# Editing a nanobody against a Turicibacter cupin

The target is a cupin from Turicibacter: MSEQNQFYKLKSLNEAQRVIASNSKFRTVYFKFDVGRGLPKHSHNGYATIYVIKGEIGMSFSDGQSYELLTGDFLSFDARVEHDVLATLESEILVTISESLD

The starting binder is a 120-residue nanobody: QVQLQESGGGSVQAGGSLRLSCVASGSGFRFYVMDWYRQAPGKQRELVAGIFADGKAYYGDFVKGRFTISRDNAKNTVYLQMDSLKPEDTAVYYCAARHILTLSRDGAYWGHGTQVTVSS

Predicted structure:
Amino acid sequence: MSEQNQFYKLKSLNEAQRVIASNSKFRTVYFKFDVGRGLPKHSHNGYATIYVIKGEIGMSFSDGQSYELLTGDFLSFDARVEHDVLATLESEILVTISESLD
Amino acid sequence: QVQLQESGGGSVQAGGSLRLSCVASGSGFRFYVMDWYRQAPGKQRELVAGIFADGKAYYGDFVKGRFTISRDNAKNTVYLQMDSLKPEDTAVYYCAARHILTLSRDGAYWGHGTQVTVSS
């Protein structure tokens, strides 16, 4: 590999959004949301994870499933099912998405 | 949901400079990766540059430091500064937007393009 590994102290981030990793196989993005903000309804032709670094979020899926995630919670899911993320407290999350299925 | 409008194209002599702009309409600009592509006659469309909302940028190999991409999230605008232009840079330049939480080009939004012509 020609690129150096990237190290992040996530607690030291003070930004609304940061791309943590991006390559042909996956992308990881850090988001910080104020209460009432989040990721609008969307989908991805692949799998994803969400990890709550701090705070509280709600997720709603178009198939009727819903989840409440608190600090330290982790969800792995089929991102092809349309979903949204809503911060119910000021929150910091990591979202990882896989390469597209085909 | 996103419409893109390029501007700033035109004709210039070799060695000159141009600055392209692309204005995005709609909400949620912060969730889009913004790219510039170009297509010369008889050639396939190729990546010129791209930029994430946090300012991290990447470039096609042929750019070799001559072009600089930037974005202004408050104005929903992405820019391409093109310096040291060569006749080989003659092409239609397209602005594209894709959601940051996707890795494919499926569902990308495209502008109509702006012509850049570089004379020797």

The site combines a hydrophobic patch on the target's strands (Val29, Phe31, Leu39, Val95, Ile97) with polar residues such as Gln17, Arg18, Arg27 and His42. All three of the binder's CDR loops reach it. Numbering is sequential, without an antibody scheme.

Every structure and outcome here is computed, not measured. Each candidate is compared with the parent sequence, the best design so far.

## CDR2 and CDR1

Binder Asp54 rests against target Arg18 and hydrogen-bonds to the backbone of Val19. Is Asp54Tyr a gain-of-binding edit?

Prediction: No, it loses binding. Tyrosine lies against target Gln17, Arg18 and Val19, but the hydrogen bond disappears and binder contacts elsewhere shift. The ring apparently cannot replace a short, polar side chain.

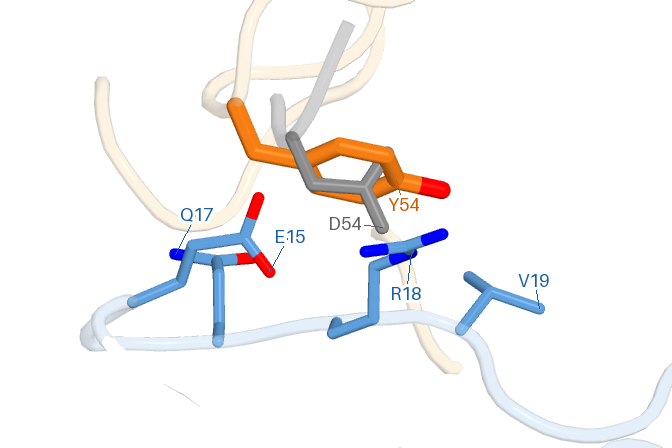
Asp54Tyr near target Gln17, Arg18 and Val19, with the old side chain gray, the new one orange and target residues blue. Dashes in these pictures mark polar contacts in a single prediction; the text goes by what most predictions agree on, which may be fewer bonds.

Asp54Leu replaces the same hydrogen-bonding aspartate with a similarly shaped hydrocarbon. Can it out-bind the parent sequence?

Prediction: No, it falls far short, and no reliable binding arrangement emerges. Leucine's side chain cannot hydrogen-bond, which suggests that chemistry matters here beyond shape.

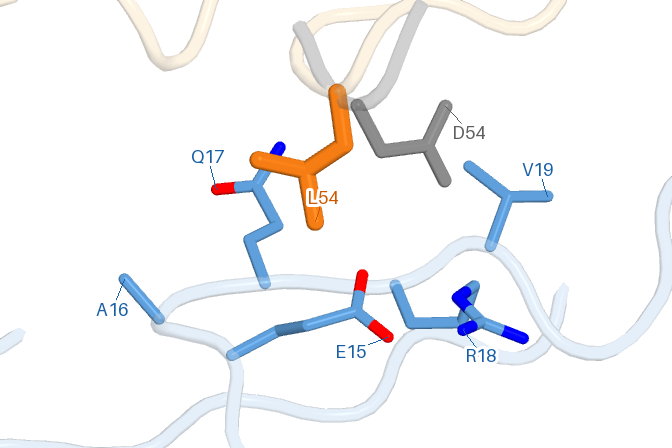
Asp54Leu, overlaid on the parent's pose, near target Arg18 and Val19.

In CDR1, binder Phe31 nestles against the target's Phe31, Phe33, Leu39 and Pro40. Does Phe31Gln bind more tightly or more loosely?

Prediction: More loosely. Glutamine hydrogen-bonds to the backbone of target Gly38 but gives up the ring's packing, and binder His99 and Leu101 lose touch with target His42. One polar bond seems poor compensation on this greasy surface.

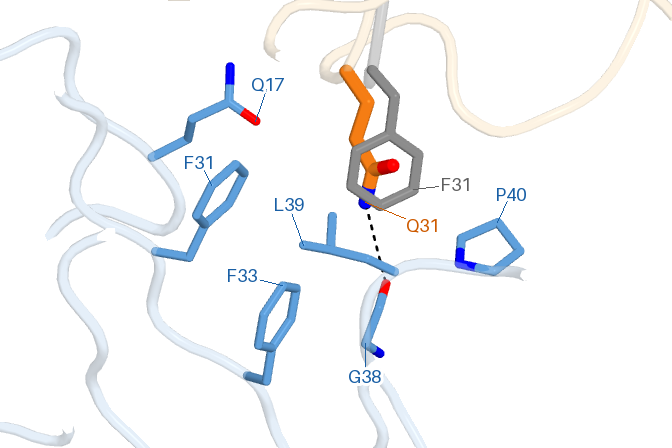
Phe31Gln near target Phe31, Phe33, Gly38, Leu39 and Pro40.

## CDR3 and the hydrophobic patch

Binder Leu103 lies against target Phe26, Arg27, Ile97 and Glu99. Should Leu103Pro count as a gain in binding?

Prediction: No, it loses a great deal, and its placement is uncertain. Proline shortens the side chain and constrains the backbone, perhaps disturbing the nearby hydrogen bonds from binder Ile100 and Thr102 to target Arg27.

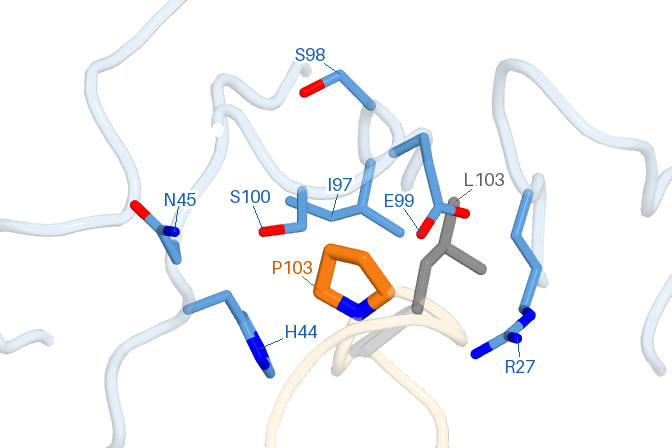
Leu103Pro near target Arg27, Ile97 and Glu99.

Binder Leu101 fills a pocket formed by target Phe31, Leu39, His42, Val95 and Ile97. Can Leu101Ile out-bind the parent?

Prediction: No, it falls far behind, with no dependable docking. Isoleucine is just as large and greasy but branches closer to the backbone, so the pocket probably selects for shape.

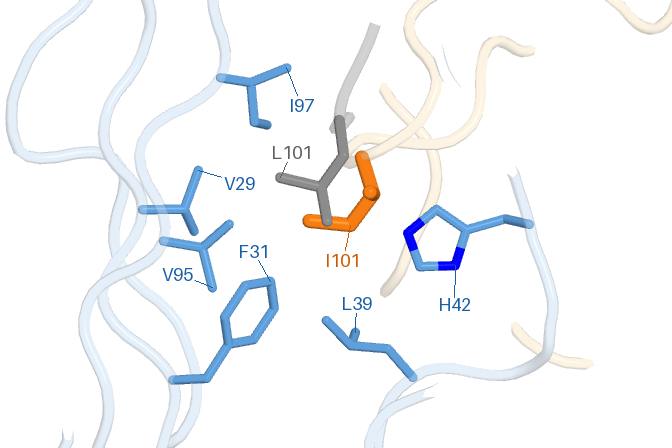
Leu101Ile among target Phe31, Leu39, His42, Val95 and Ile97.

## CDR2 around target Gln17 and Val19

Binder Ala53 only grazes target Gln17. Does Ala53Gly tighten or loosen binding?

Prediction: Neither; it binds about as well. Glycine also just brushes Gln17, so the methyl group seems to contribute little. The parent keeps alanine.

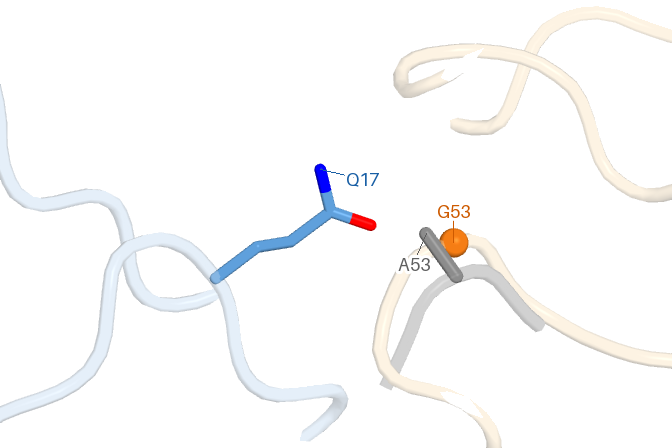
Ala53Gly beside target Gln17.

Binder Lys56 hydrogen-bonds to the backbone of target Val19. Is Lys56Gln a gain-of-binding edit?

Prediction: Yes, it gains binding and becomes the parent sequence. Glutamine makes the same hydrogen bond, so the contacts alone do not explain the gain. Removing a positive charge near target Arg18 may help.

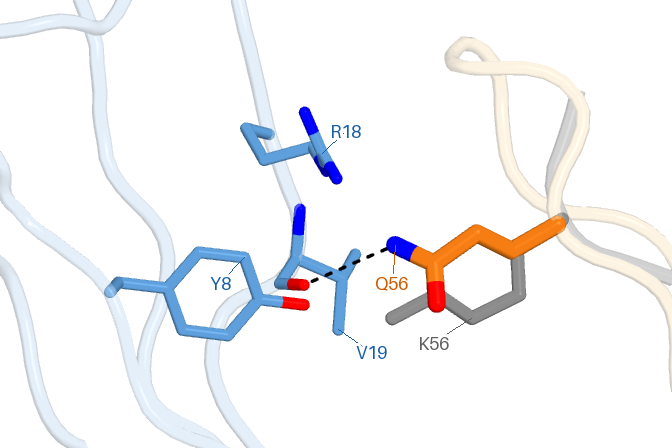
Lys56Gln near target Tyr8, Arg18 and Val19.

Binder Phe52 leans on target Val19 and Arg27. Can Phe52Met out-bind the new parent?

Prediction: No, it falls far short and has no trustworthy placement. A flat, rigid ring may brace against valine and arginine in a way that flexible methionine cannot.

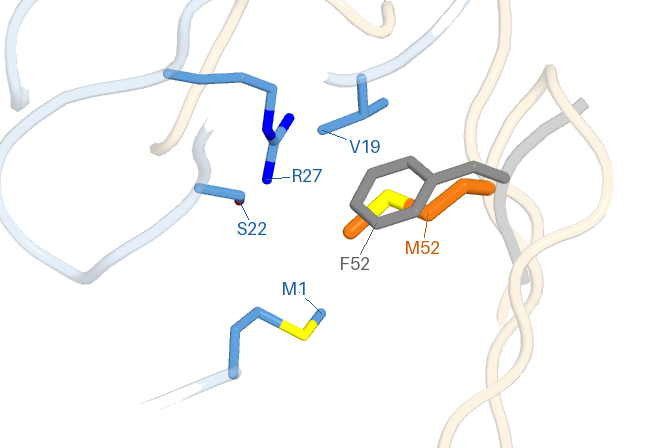
Phe52Met near target Val19, Ser22 and Arg27.

## The pocket and its surroundings

In this parent, binder Leu101 touches target Val29 as well as Phe31, Leu39, His42, Val95 and Ile97. Does Leu101Tyr bind more tightly or more loosely?

Prediction: Much more loosely. Tyrosine keeps target Leu39, His42 and Ile97 and reaches His44, adding a backbone hydrogen bond there, but leaves Val29, Phe31 and Val95. Binder Leu103 picks up contacts while His99 loses target His42. The ring seems too bulky to sit where leucine does.

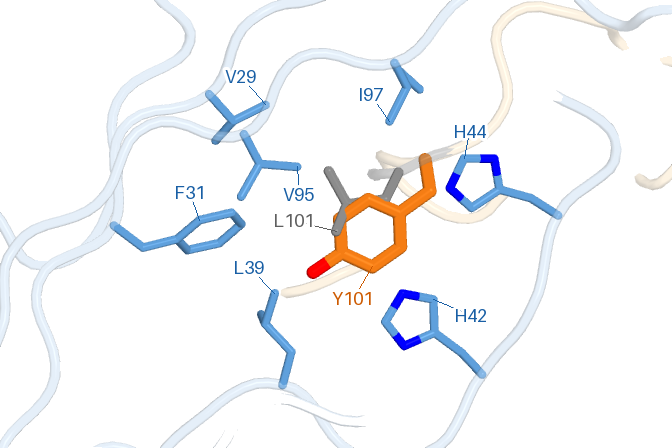
Leu101Tyr near target Val29, Phe31, His42, His44 and Val95.

Binder Arg30 uses its backbone to hydrogen-bond to target Gln17. Should Arg30Ser count as a gain in binding?

Prediction: Yes, it gains binding, and the edit joins Lys56Gln in the parent. The backbone bond persists, and no new contact accounts for the result. Shedding a long, positive side chain may suit this arginine-bearing site.

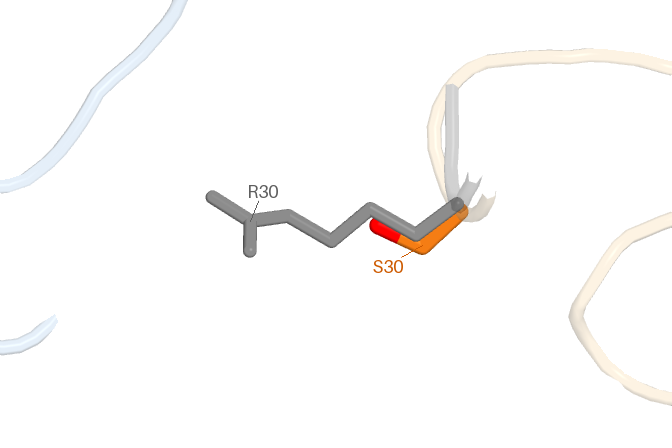
Arg30Ser, with no target residue near enough to draw.

Binder His99 sits against target His42. Can His99Phe out-bind the parent?

Prediction: Yes, it can, and it is carried forward. Phenylalanine keeps His42 and adds target Pro40. Binder Ile100 trades packing against target Arg27 for Phe31, and Leu101 touches Val29. The larger, less polar ring probably covers the edge of the patch better.

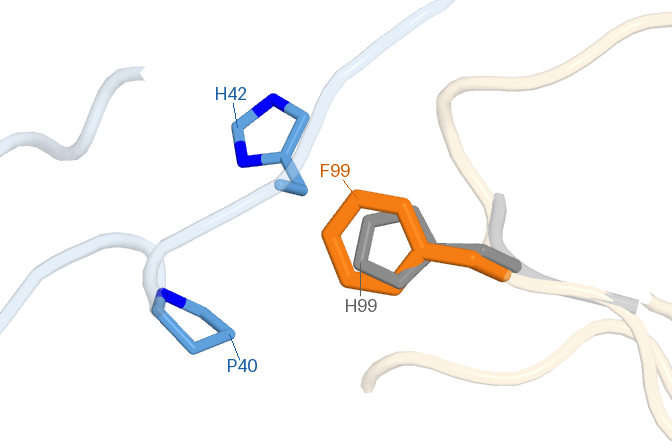
His99Phe beside target Pro40 and His42.

Leu101Gly removes the binder side chain that fills the pocket around target Val29, Phe31 and Val95. Does binding tighten or loosen?

Prediction: It loosens. Glycine merely skims target His44 and Ile97. Binder Thr102 gains a hydrogen bond to His44, but Phe52 loses target Arg27 and Asp54 loses a salt bridge to Arg18 present in this parent. The drop is smaller than with isoleucine or tyrosine, so an empty pocket may cost less than a poor fit.

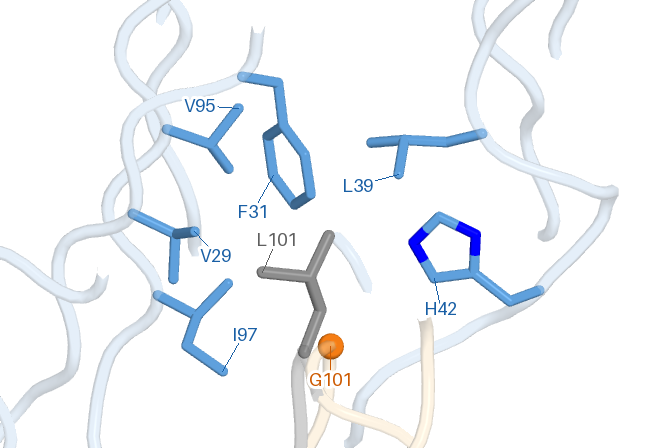
Leu101Gly among target Val29, Phe31, Leu39, His42, Val95 and Ile97.

Binder Leu103 still rests on target Phe26, Arg27, Ile97 and Glu99. Is Leu103Met a gain-of-binding edit?

Prediction: No, binding is neutral, and leucine stays. Methionine keeps those partners and adds target His44, while binder Asp54 loses its salt bridge. Unlike proline, another long hydrophobic side chain seems to serve here.

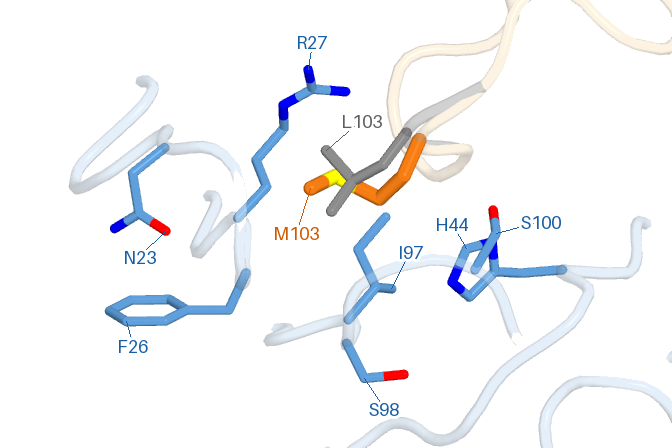
Leu103Met near target Phe26, Arg27, His44 and Ile97.

## Contacts across the three loops

Binder Asp54 now packs and forms a salt bridge with target Arg18, besides bonding to the Val19 backbone. Can Asp54Leu out-bind this parent?

Prediction: No, it again falls far short. Leucine settles against target Glu15 and Gln17, losing both polar links. Since Leu103Met loses the salt bridge without penalty, the Val19 bond may matter more.

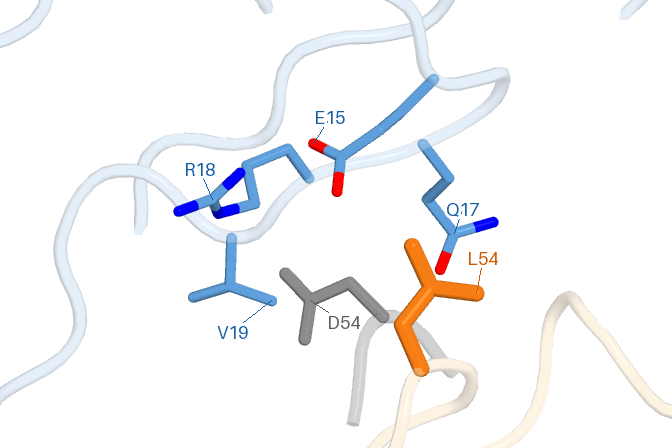
Asp54Leu near target Glu15, Gln17, Arg18 and Val19.

Leu101His puts a polar ring where the binder's leucine meets target Phe31, Leu39, His42 and their pocket neighbors. Does it bind more tightly or more loosely?

Prediction: Far more loosely, with no convincing docked arrangement. Histidine likely mismatches the pocket in both shape and polarity.

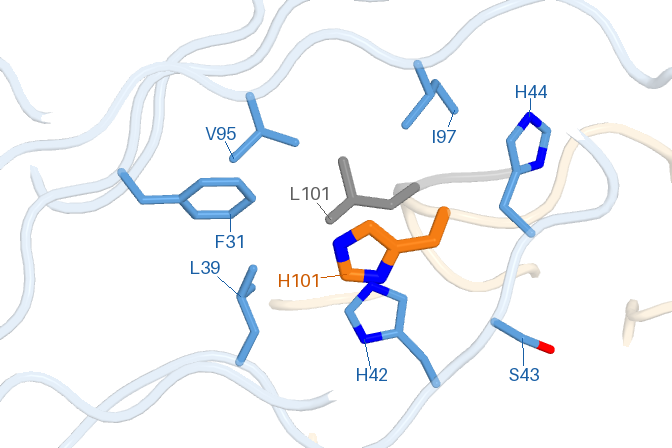
Leu101His, overlaid on the parent's pose, near target Phe31, Leu39, His42 and Ile97.

Binder Ser30 holds the backbone hydrogen bond to target Gln17. Should Ser30Thr count as a gain in binding?

Prediction: No, binding is about the same, so serine stays. Threonine keeps the bond, though binder Asp54's salt bridge drops out. Either small, neutral side chain appears acceptable.

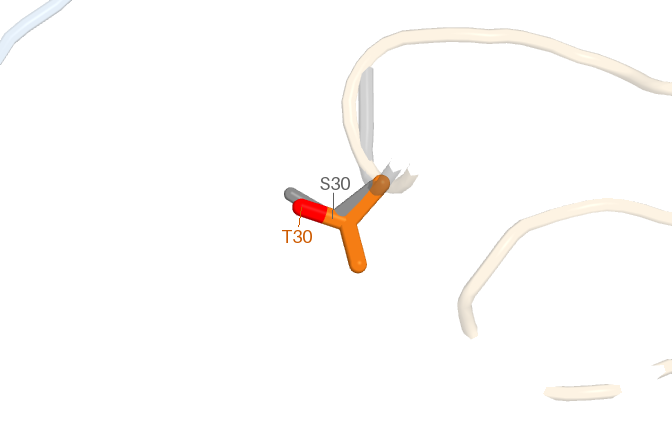
Ser30Thr, with no target residue close enough to show.

## What this target wants

The best design carries Arg30Ser, Lys56Gln and His99Phe. It is predicted to bind far better than the start, with a confidently modelled interface.

Its sequence is: QVQLQESGGGSVQAGGSLRLSCVASGSGFSFYVMDWYRQAPGKQRELVAGIFADGQAYYGDFVKGRFTISRDNAKNTVYLQMDSLKPEDTAVYYCAARFILTLSRDGAYWGHGTQVTVSS

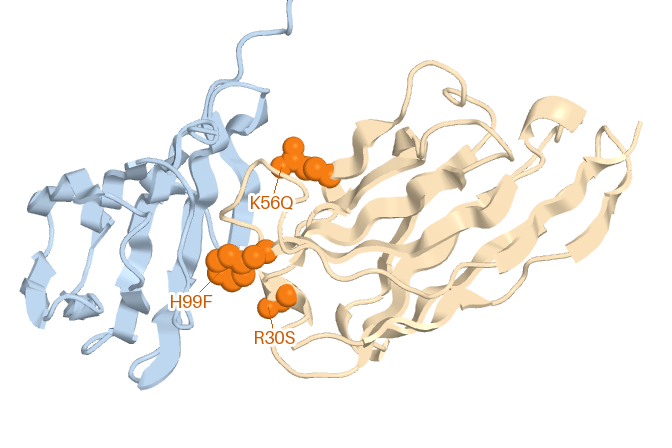
The whole final complex, with the target pale blue, the binder pale orange and the changed side chains as orange spheres.

The predictions favor a closely fitted hydrophobic core. Binder position 101 wants leucine in the pocket around target Val29, Phe31 and Val95, where every replacement tried does worse. Phenylalanine is favored at binder 31, against target Phe31 and Phe33; at 52, against Val19 and Arg27; and at 99, against Pro40 and His42. Binder 103 accepts leucine or methionine, beside the backbone hydrogen bonds from Ile100 and Thr102 to target Arg27.

At the polar edge, the predictions favor binder Asp54 and Gln56, both bonded to the target's Val19 backbone, and serine or threonine at binder 30. Position 53 tolerates alanine or glycine.

In the binder, they argue against tyrosine or leucine at 54, glutamine at 31, methionine at 52, proline at 103, and the original positively charged residues at 30 and 56.